Minibinder design against a GNAT family acetyltransferase

The target is an acetyltransferase (GNAT) family protein from Paenibacillaceae.

Target sequence: MLIQVTSFPADSKVRELMEYAVGFDPEREKEAWKLYESSKDAELFVYKEEEQVVGLIGLSFANSEQMNVLHLAIDPEDRFKGYGRGLIVEALLLKRPRLVTAVTDEEGADFFRNIGFTVNGFIPSSGGAEQFRCVYNAGEDNEN

Starting binder sequence: MSKLERFEENLAEVKDFDSEAARLLNEAFEILVKGGDPEEYRRLAREIKRLKKENPEAGRAAMRLLQAYSPF

Here is the predicted structure of the unmutated complex.
Amino acid sequence: MLIQVTSFPADSKVRELMEYAVGFDPEREKEAWKLYESSKDAELFVYKEEEQVVGLIGLSFANSEQMNVLHLAIDPEDRFKGYGRGLIVEALLLKRPRLVTAVTDEEGADFFRNIGFTVNGFIPSSGGAEQFRCVYNAGEDNEN
Amino acid sequence: MSKLERFEENLAEVKDFDSEAARLLNEAFEILVKGGDPEEYRRLAREIKRLKKENPEAGRAAMRLLQAYSPF
Repeated sequence: MLIQVTSFPADSKVRELMEYAVGFDPEREKEAWKLYESSKDAELFVYKEEEQVVGLIGLSFANSEQMNVLHLAIDPEDRFKGYGRGLIVEALLLKRPRLVTAVTDEEGADFFRNIGFTVNGFIPSSGGAEQFRCVYNAGEDNEN
Repeated sequence: MSKLERFEENLAEVKDFDSEAARLLNEAFEILVKGGDPEEYRRLAREIKRLKKENPEAGRAAMRLLQAYSPF
């Protein structure tokens, strides 16, 4: 079950999950909080299972049809239970986008590929390590 | 640099902070690479979190690596 985070500063569990989502990078974490505290086009959710907060998903919207997954984390203590896939499915059901995108590293790309996203690598114009653009066209799969 | 080479370099850093953190991390990584009991992986993650409270630098470094190679 997804529950939106609407109170900031976020509680300690939500902040812990964000650390995972940003790979323990303090500048990325600061940018994330600034985004969810100030932007009307960005929404942050916790994922609860059996009364436990087990994950986090942060979303942005270019418009009502295009959903970008900006942040995604499952608590290491709760991994390998299908919650990563479940979290994405819950977000799709809640928002009903036509196009879903994410940009991630190689490990995250394997996850998105395994749940049905198309994955293409690129080198950011700013330089650095290869990243992966993951795309899922939910509208076409459901239009019949 | 290969993913395994990056892990080995980062593991050496964790060992400099705390050999127990490095041991827990390596055991969790073996489960990821060779397969294993998911409950044992989750148990190891809990132990690393507990270590983070006692030795924050080592625990944080270990958890960062765990996150890098086991995202979900």

All structures and binding effects here are model predictions, and experiments might show something different.

Design 1. G36A changes a binder loop glycine that has no steady contact with the target. The calculation favors it over the starting design, and it is carried forward. A36 makes no steady contact either, but the interface adjusts: binder P38 and Y69 now rest against target F80 in place of binder L32, and binder Q67 packs against target R79. Binder K3 leaves target E107, and binder R60 loses its salt bridge to target E19. Alanine may act indirectly by restricting the loop.

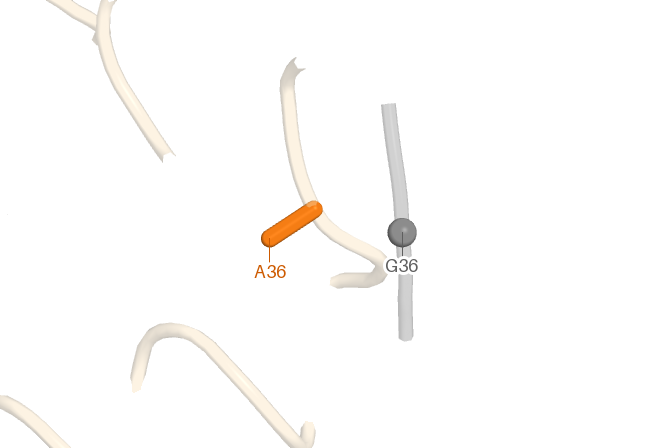
G36A, with the old binder laid onto the new pose, the old residue gray and the new orange; target residues, blue in other close-ups, are too distant to be drawn. Here and below, any dashes link polar atoms that lie close in one sampled model; the text follows the consensus of the predictions, so the two can differ.

Design 2. Y41A removes a ring in binder helix 3 that lies against target R79 and F80 and hydrogen-bonds to R79. It is strongly disfavored relative to the best design so far. A41 only grazes F80, and the backbone hydrogen bond between binder F72 and target F80 disappears. A new bond from the binder S70 backbone to R79 apparently cannot replace the tyrosine's packing and bonding.

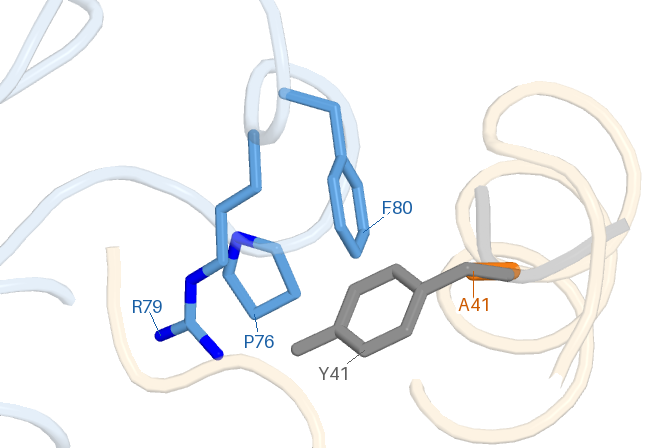
Y41A beside target P76, R79 and F80.

Design 3. Y41R/K49H/F72A changes that tyrosine along with K49 in helix 3, which forms salt bridges to target E16, D75 and E77, and the terminal F72, which nestles against target L72, I74 and F111. The calculation strongly disfavors the combination. The binder cannot be placed reliably, so no new contacts can be read. Losing aromatic packing and charge pairing together is a plausible cause, though the effects cannot be separated.

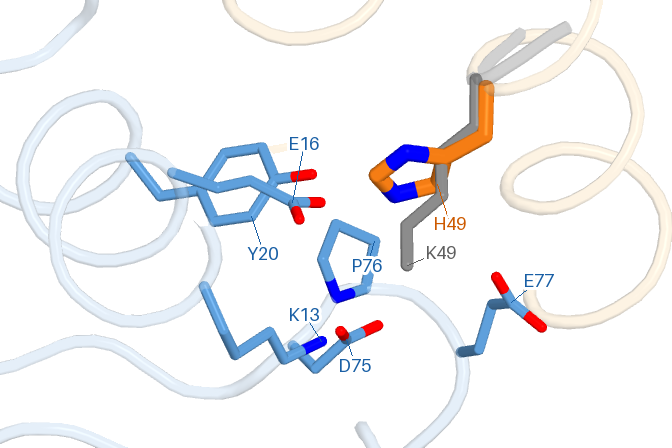
K49H, with the variant laid onto the earlier pose, near target K13, E16, Y20, D75, P76 and E77.

Design 4. G59A adds a methyl group in binder helix 4, at a position without steady target contact. The calculation shows no clear preference, and G59 stays. A59 also makes no lasting contact, and alanine's greater helix propensity brings no evident gain.

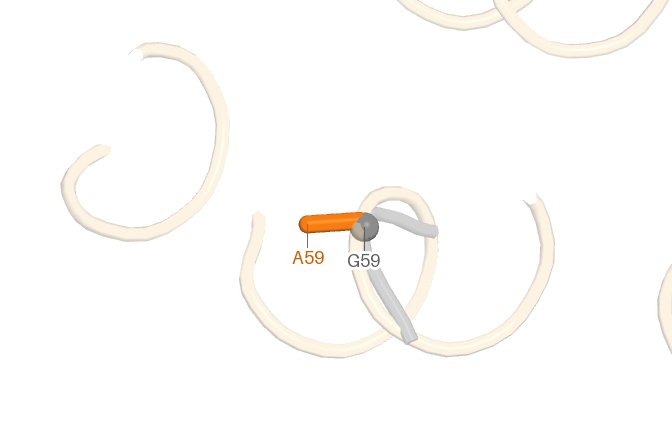
G59A, with no target residue near enough to draw.

Design 5. L4A shortens a leucine in binder helix 1 that does not steadily touch the target. The result is about level with the best design so far, which keeps L4. The alanine likewise stays off the target, suggesting that this side chain matters little to the interface.

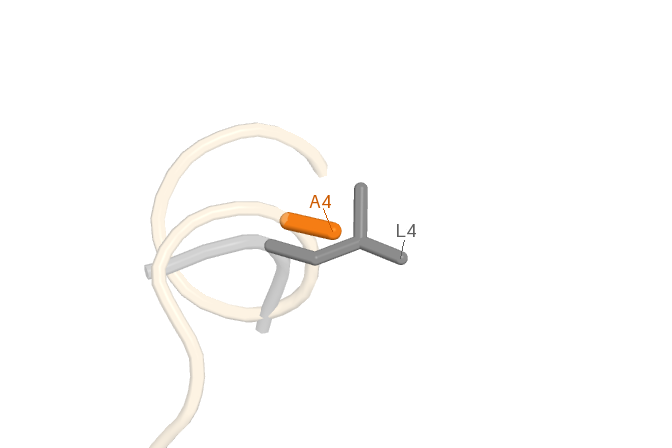
L4A, with no target residue within drawing distance.

Design 6. Q67Y replaces a helix 4 glutamine that packs against target Y20 and R79, hydrogen-bonding to R79 and the Y20 backbone. This change is disfavored by the calculation. Y67 touches target Y20, P76 and R79, bonds to the target I74 backbone, and bonds to R79 through its own backbone. The bond to Y20 is gone, as is the backbone link from binder F72 to target F80. The larger ring probably disturbs a polar arrangement that glutamine fits.

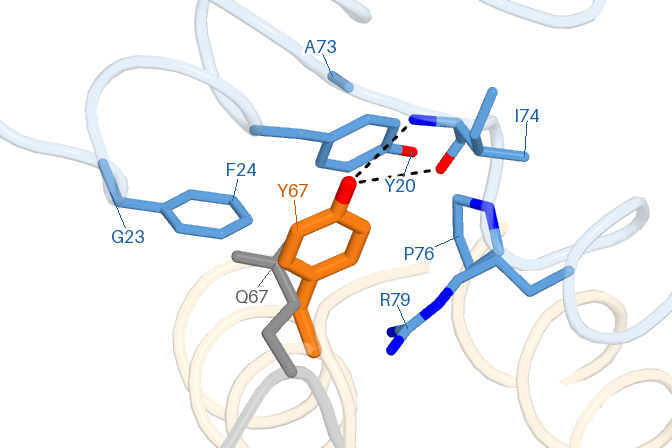
Q67Y among target Y20, G23, F24, A73, I74, P76 and R79.

Design 7. R6F/R64K/S70G alters R6 in helix 1, which pairs with target E107; R64 in helix 4, which lies on target F24 and bonds to the G23 and F24 backbone; and loop residue S70, which touches target F80. The calculation is essentially indifferent, and the set is not kept. F6 has no steady contact, K64 retains only the packing, and G70 brushes the target. Binder F72 loses its backbone bond to F80. Gains elsewhere, including binder R60 bonding to the F24 backbone and binder Y41 reaching target P76, may offset the losses.

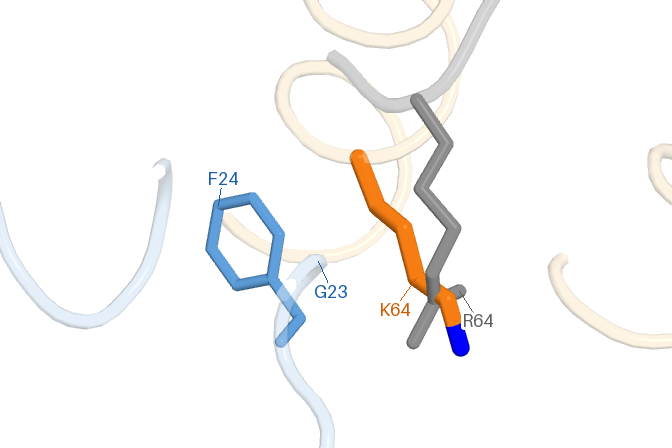
R64K next to target G23 and F24.

Design 8. R60I replaces a helix 4 arginine that rests on target F24. The change is favored by the calculation and joins G36A in the best design so far. I60 touches the same residue, so the contacts alone do not explain the gain. A compact nonpolar side chain may suit the phenyl ring better than a flexible, charged one.

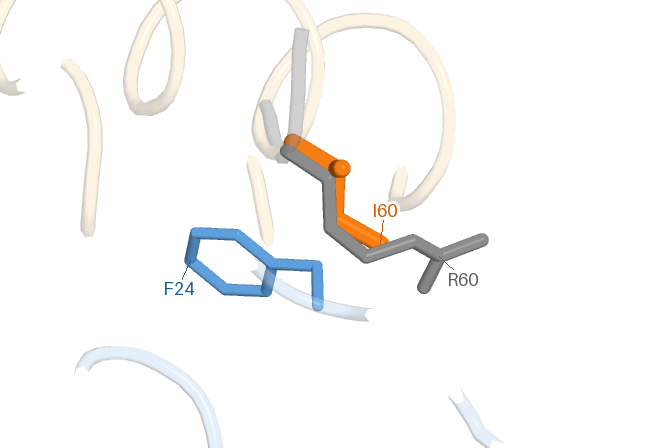
R60I against target F24.

Design 9. R46D reverses the charge of a helix 3 residue lying against target E77. The calculation disfavors it. D46 still touches E77, now placing negative charges together, and binder R64 loses its bond to the target F24 backbone. Repulsion from this acidic target loop is the likely cost.

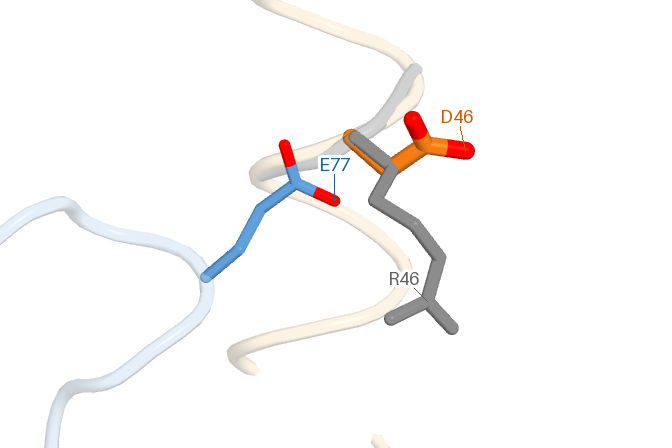
R46D beside target E77.

Design 10. I60V trims the binder isoleucine that sits on target F24. It comes out about even with the best design so far, and I60 stays. Valine still reaches F24, consistent with either branched nonpolar side chain being enough here.

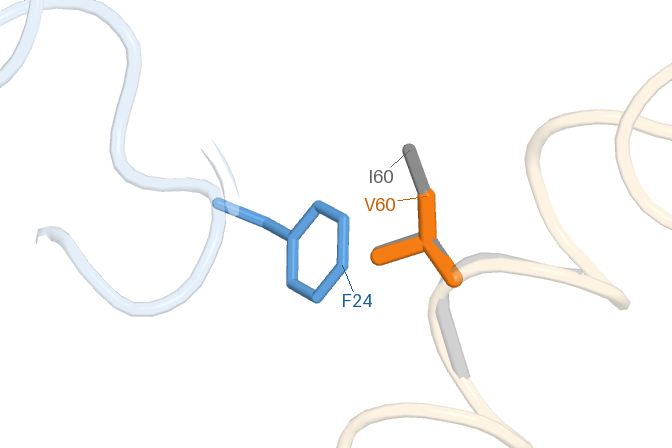
I60V against target F24.

Design 11. P38E/Q67Y/A68G changes the helix 3 proline on target F80, the glutamine bonded to target Y20 and R79, and a helix 4 alanine that skims target E107. Together they are strongly disfavored. E38 and G68 keep similar contacts, while Y67 again bonds to the target I74 backbone and binder F72 again loses its bond to F80. Q67Y was unfavorable alone and probably contributes. Glycine within a helix, or a charge beside F80, may add to the cost.

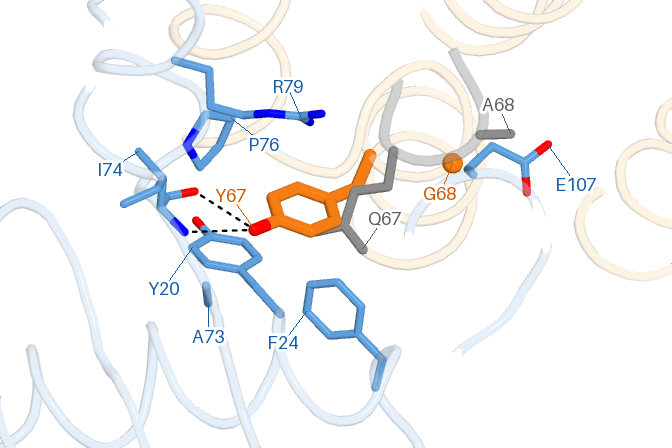
Q67Y/A68G with target Y20, F24, A73, I74, P76, R79 and E107.

Design 12. Y69R replaces a helix 4 tyrosine that leans on target F80. The calculation disfavors the swap. R69 finds no steady partner, and the backbone bonds from binder P71 to target R79 and from binder F72 to F80 are lost, although the binder S70 backbone picks up R79. The ring probably both covers F80 and helps position the binder's tail.

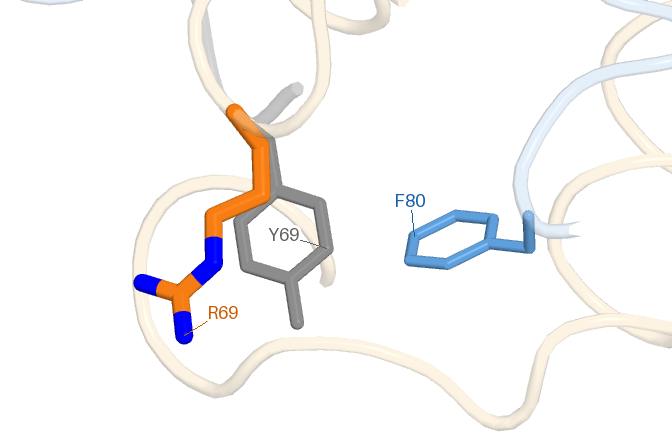
Y69R near target F80.

Design 13. L25F/R50E/S70G changes L25 in helix 2 and R50 in helix 3, neither in steady contact with the target, and the loop serine on target F80. This set is favored by the calculation and is carried forward whole. F25 and E50 remain off the interface, and G70 only lightly touches target R79 and F80, so the contacts offer no clear explanation. Internal packing, overall charge or tail flexibility could be involved, but no single change can be credited.

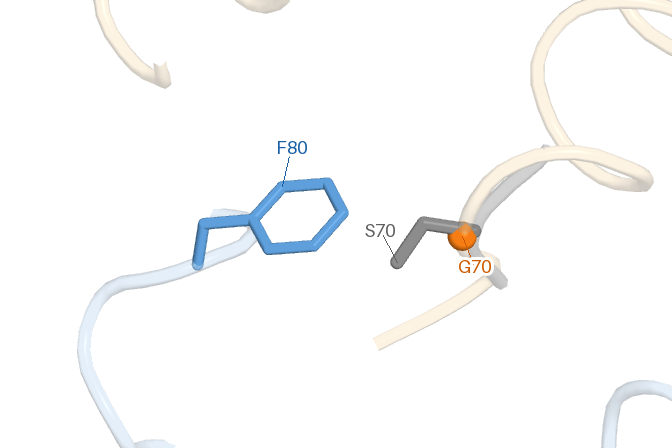
S70G beside target F80.

Design 14. I60V/Q67K/P71I alters the isoleucine on target F24, the glutamine against target Y20 and R79, and a tail proline that touches target E107 and bonds through its backbone to R79. The calculation strongly disfavors this design. The binder shifts: V60 leaves F24, K67 merely grazes target D105, and I71 keeps only the backbone bond. Binder M63 also loses contact with Y20. Since I60V was tolerated earlier, Q67K and P71I are the likelier causes, with lysine perhaps repelled by R79.

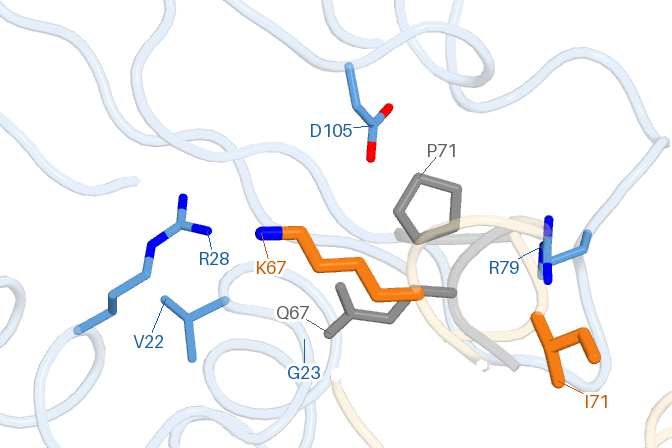
Q67K/P71I, with the old binder laid onto the new pose, near target V22, G23, R28, R79 and D105.

Design 15. M63Y replaces a helix 4 methionine tucked among target Y20, F24 and P76. It is disfavored relative to the best design so far. Y63 keeps these neighbors and adds a hydrogen bond to Y20, but binder Q67 loses its packing on Y20 and binder K49 its salt bridge to target D75. A rigid ring seems to fit here only at the expense of nearby contacts.

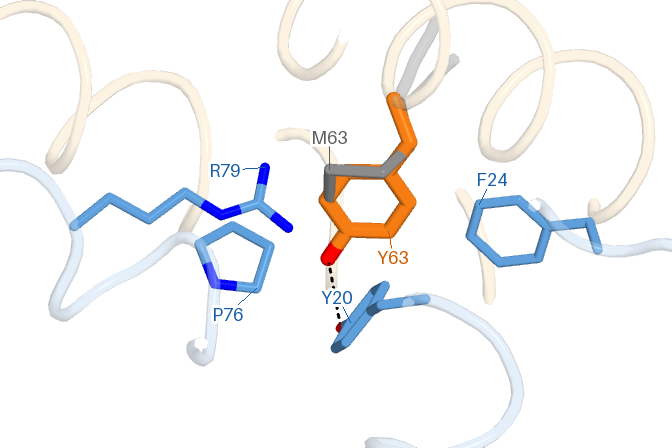
M63Y among target Y20, F24, P76 and R79.

Design 16. R42K/K49R/Y69W makes conservative changes in helices 3 and 4. Binder R42 lies along target E77, D78 and K81 and bonds to the R79 backbone; binder K49 pairs with target E16, D75 and E77; binder Y69 covers target F80. The combination is disfavored by the calculation. K42 loses the backbone bond and packs only against E77, while R49 keeps the salt bridges but not the packing on E77. W69 stays on F80, though binder P38 leaves it. Shape appears to matter beyond charge or aromaticity, but no change is isolated.

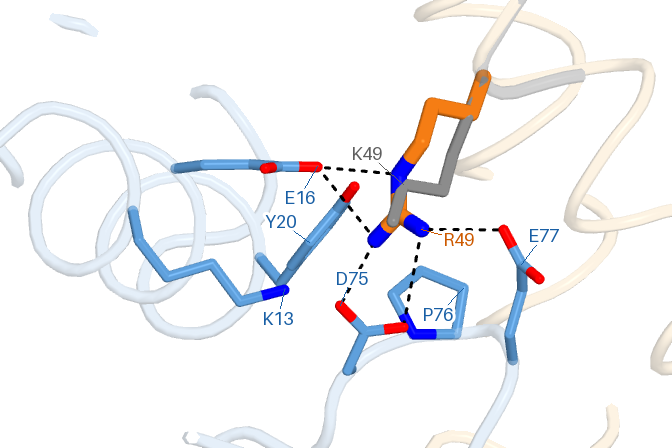
K49R with target K13, E16, Y20, D75, P76 and E77.

The best design overall is design 13, carrying L25F/G36A/R50E/R60I/S70G. The calculation strongly favors it over the start and predicts its interface with confidence.

Final binder sequence: MSKLERFEENLAEVKDFDSEAARLFNEAFEILVKGADPEEYRRLAREIKELKKENPEAGIAAMRLLQAYGPF

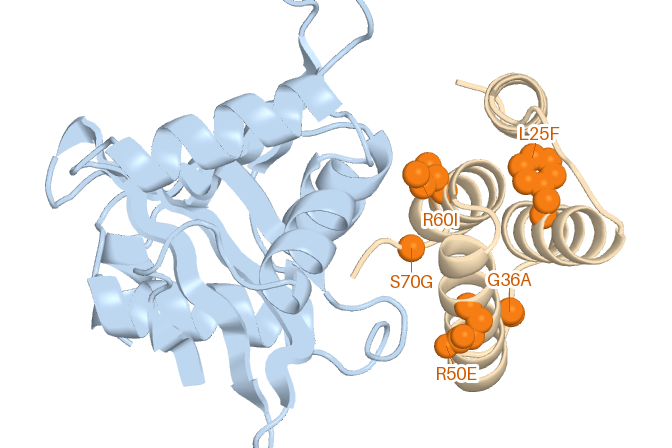
The final complex, with the target pale blue, the binder pale orange and side chains that differ from the start as orange spheres.

The predictions favor a binder that surrounds target R79 and F80, using aromatic Y41 and Y69, with P38 alongside and glutamine at 67 bonding to R79. The binder's tail adds backbone bonds from P71 and F72, and the F72 ring meets target L72, I74 and F111, although neither position is changed alone. Facing target E16, D75, E77 and D78, positive binder side chains are preferred: R42, R46 and K49. Around target Y20 and F24, the predictions favor flexible methionine at binder position 63 and isoleucine or valine at 60. Changes off the interface, such as G36A, can also help.

They disfavor removing the ring at binder position 41 or 69, placing an acid at 46, and putting tyrosine at 63 or 67, where a new hydrogen bond comes with the loss of existing contacts.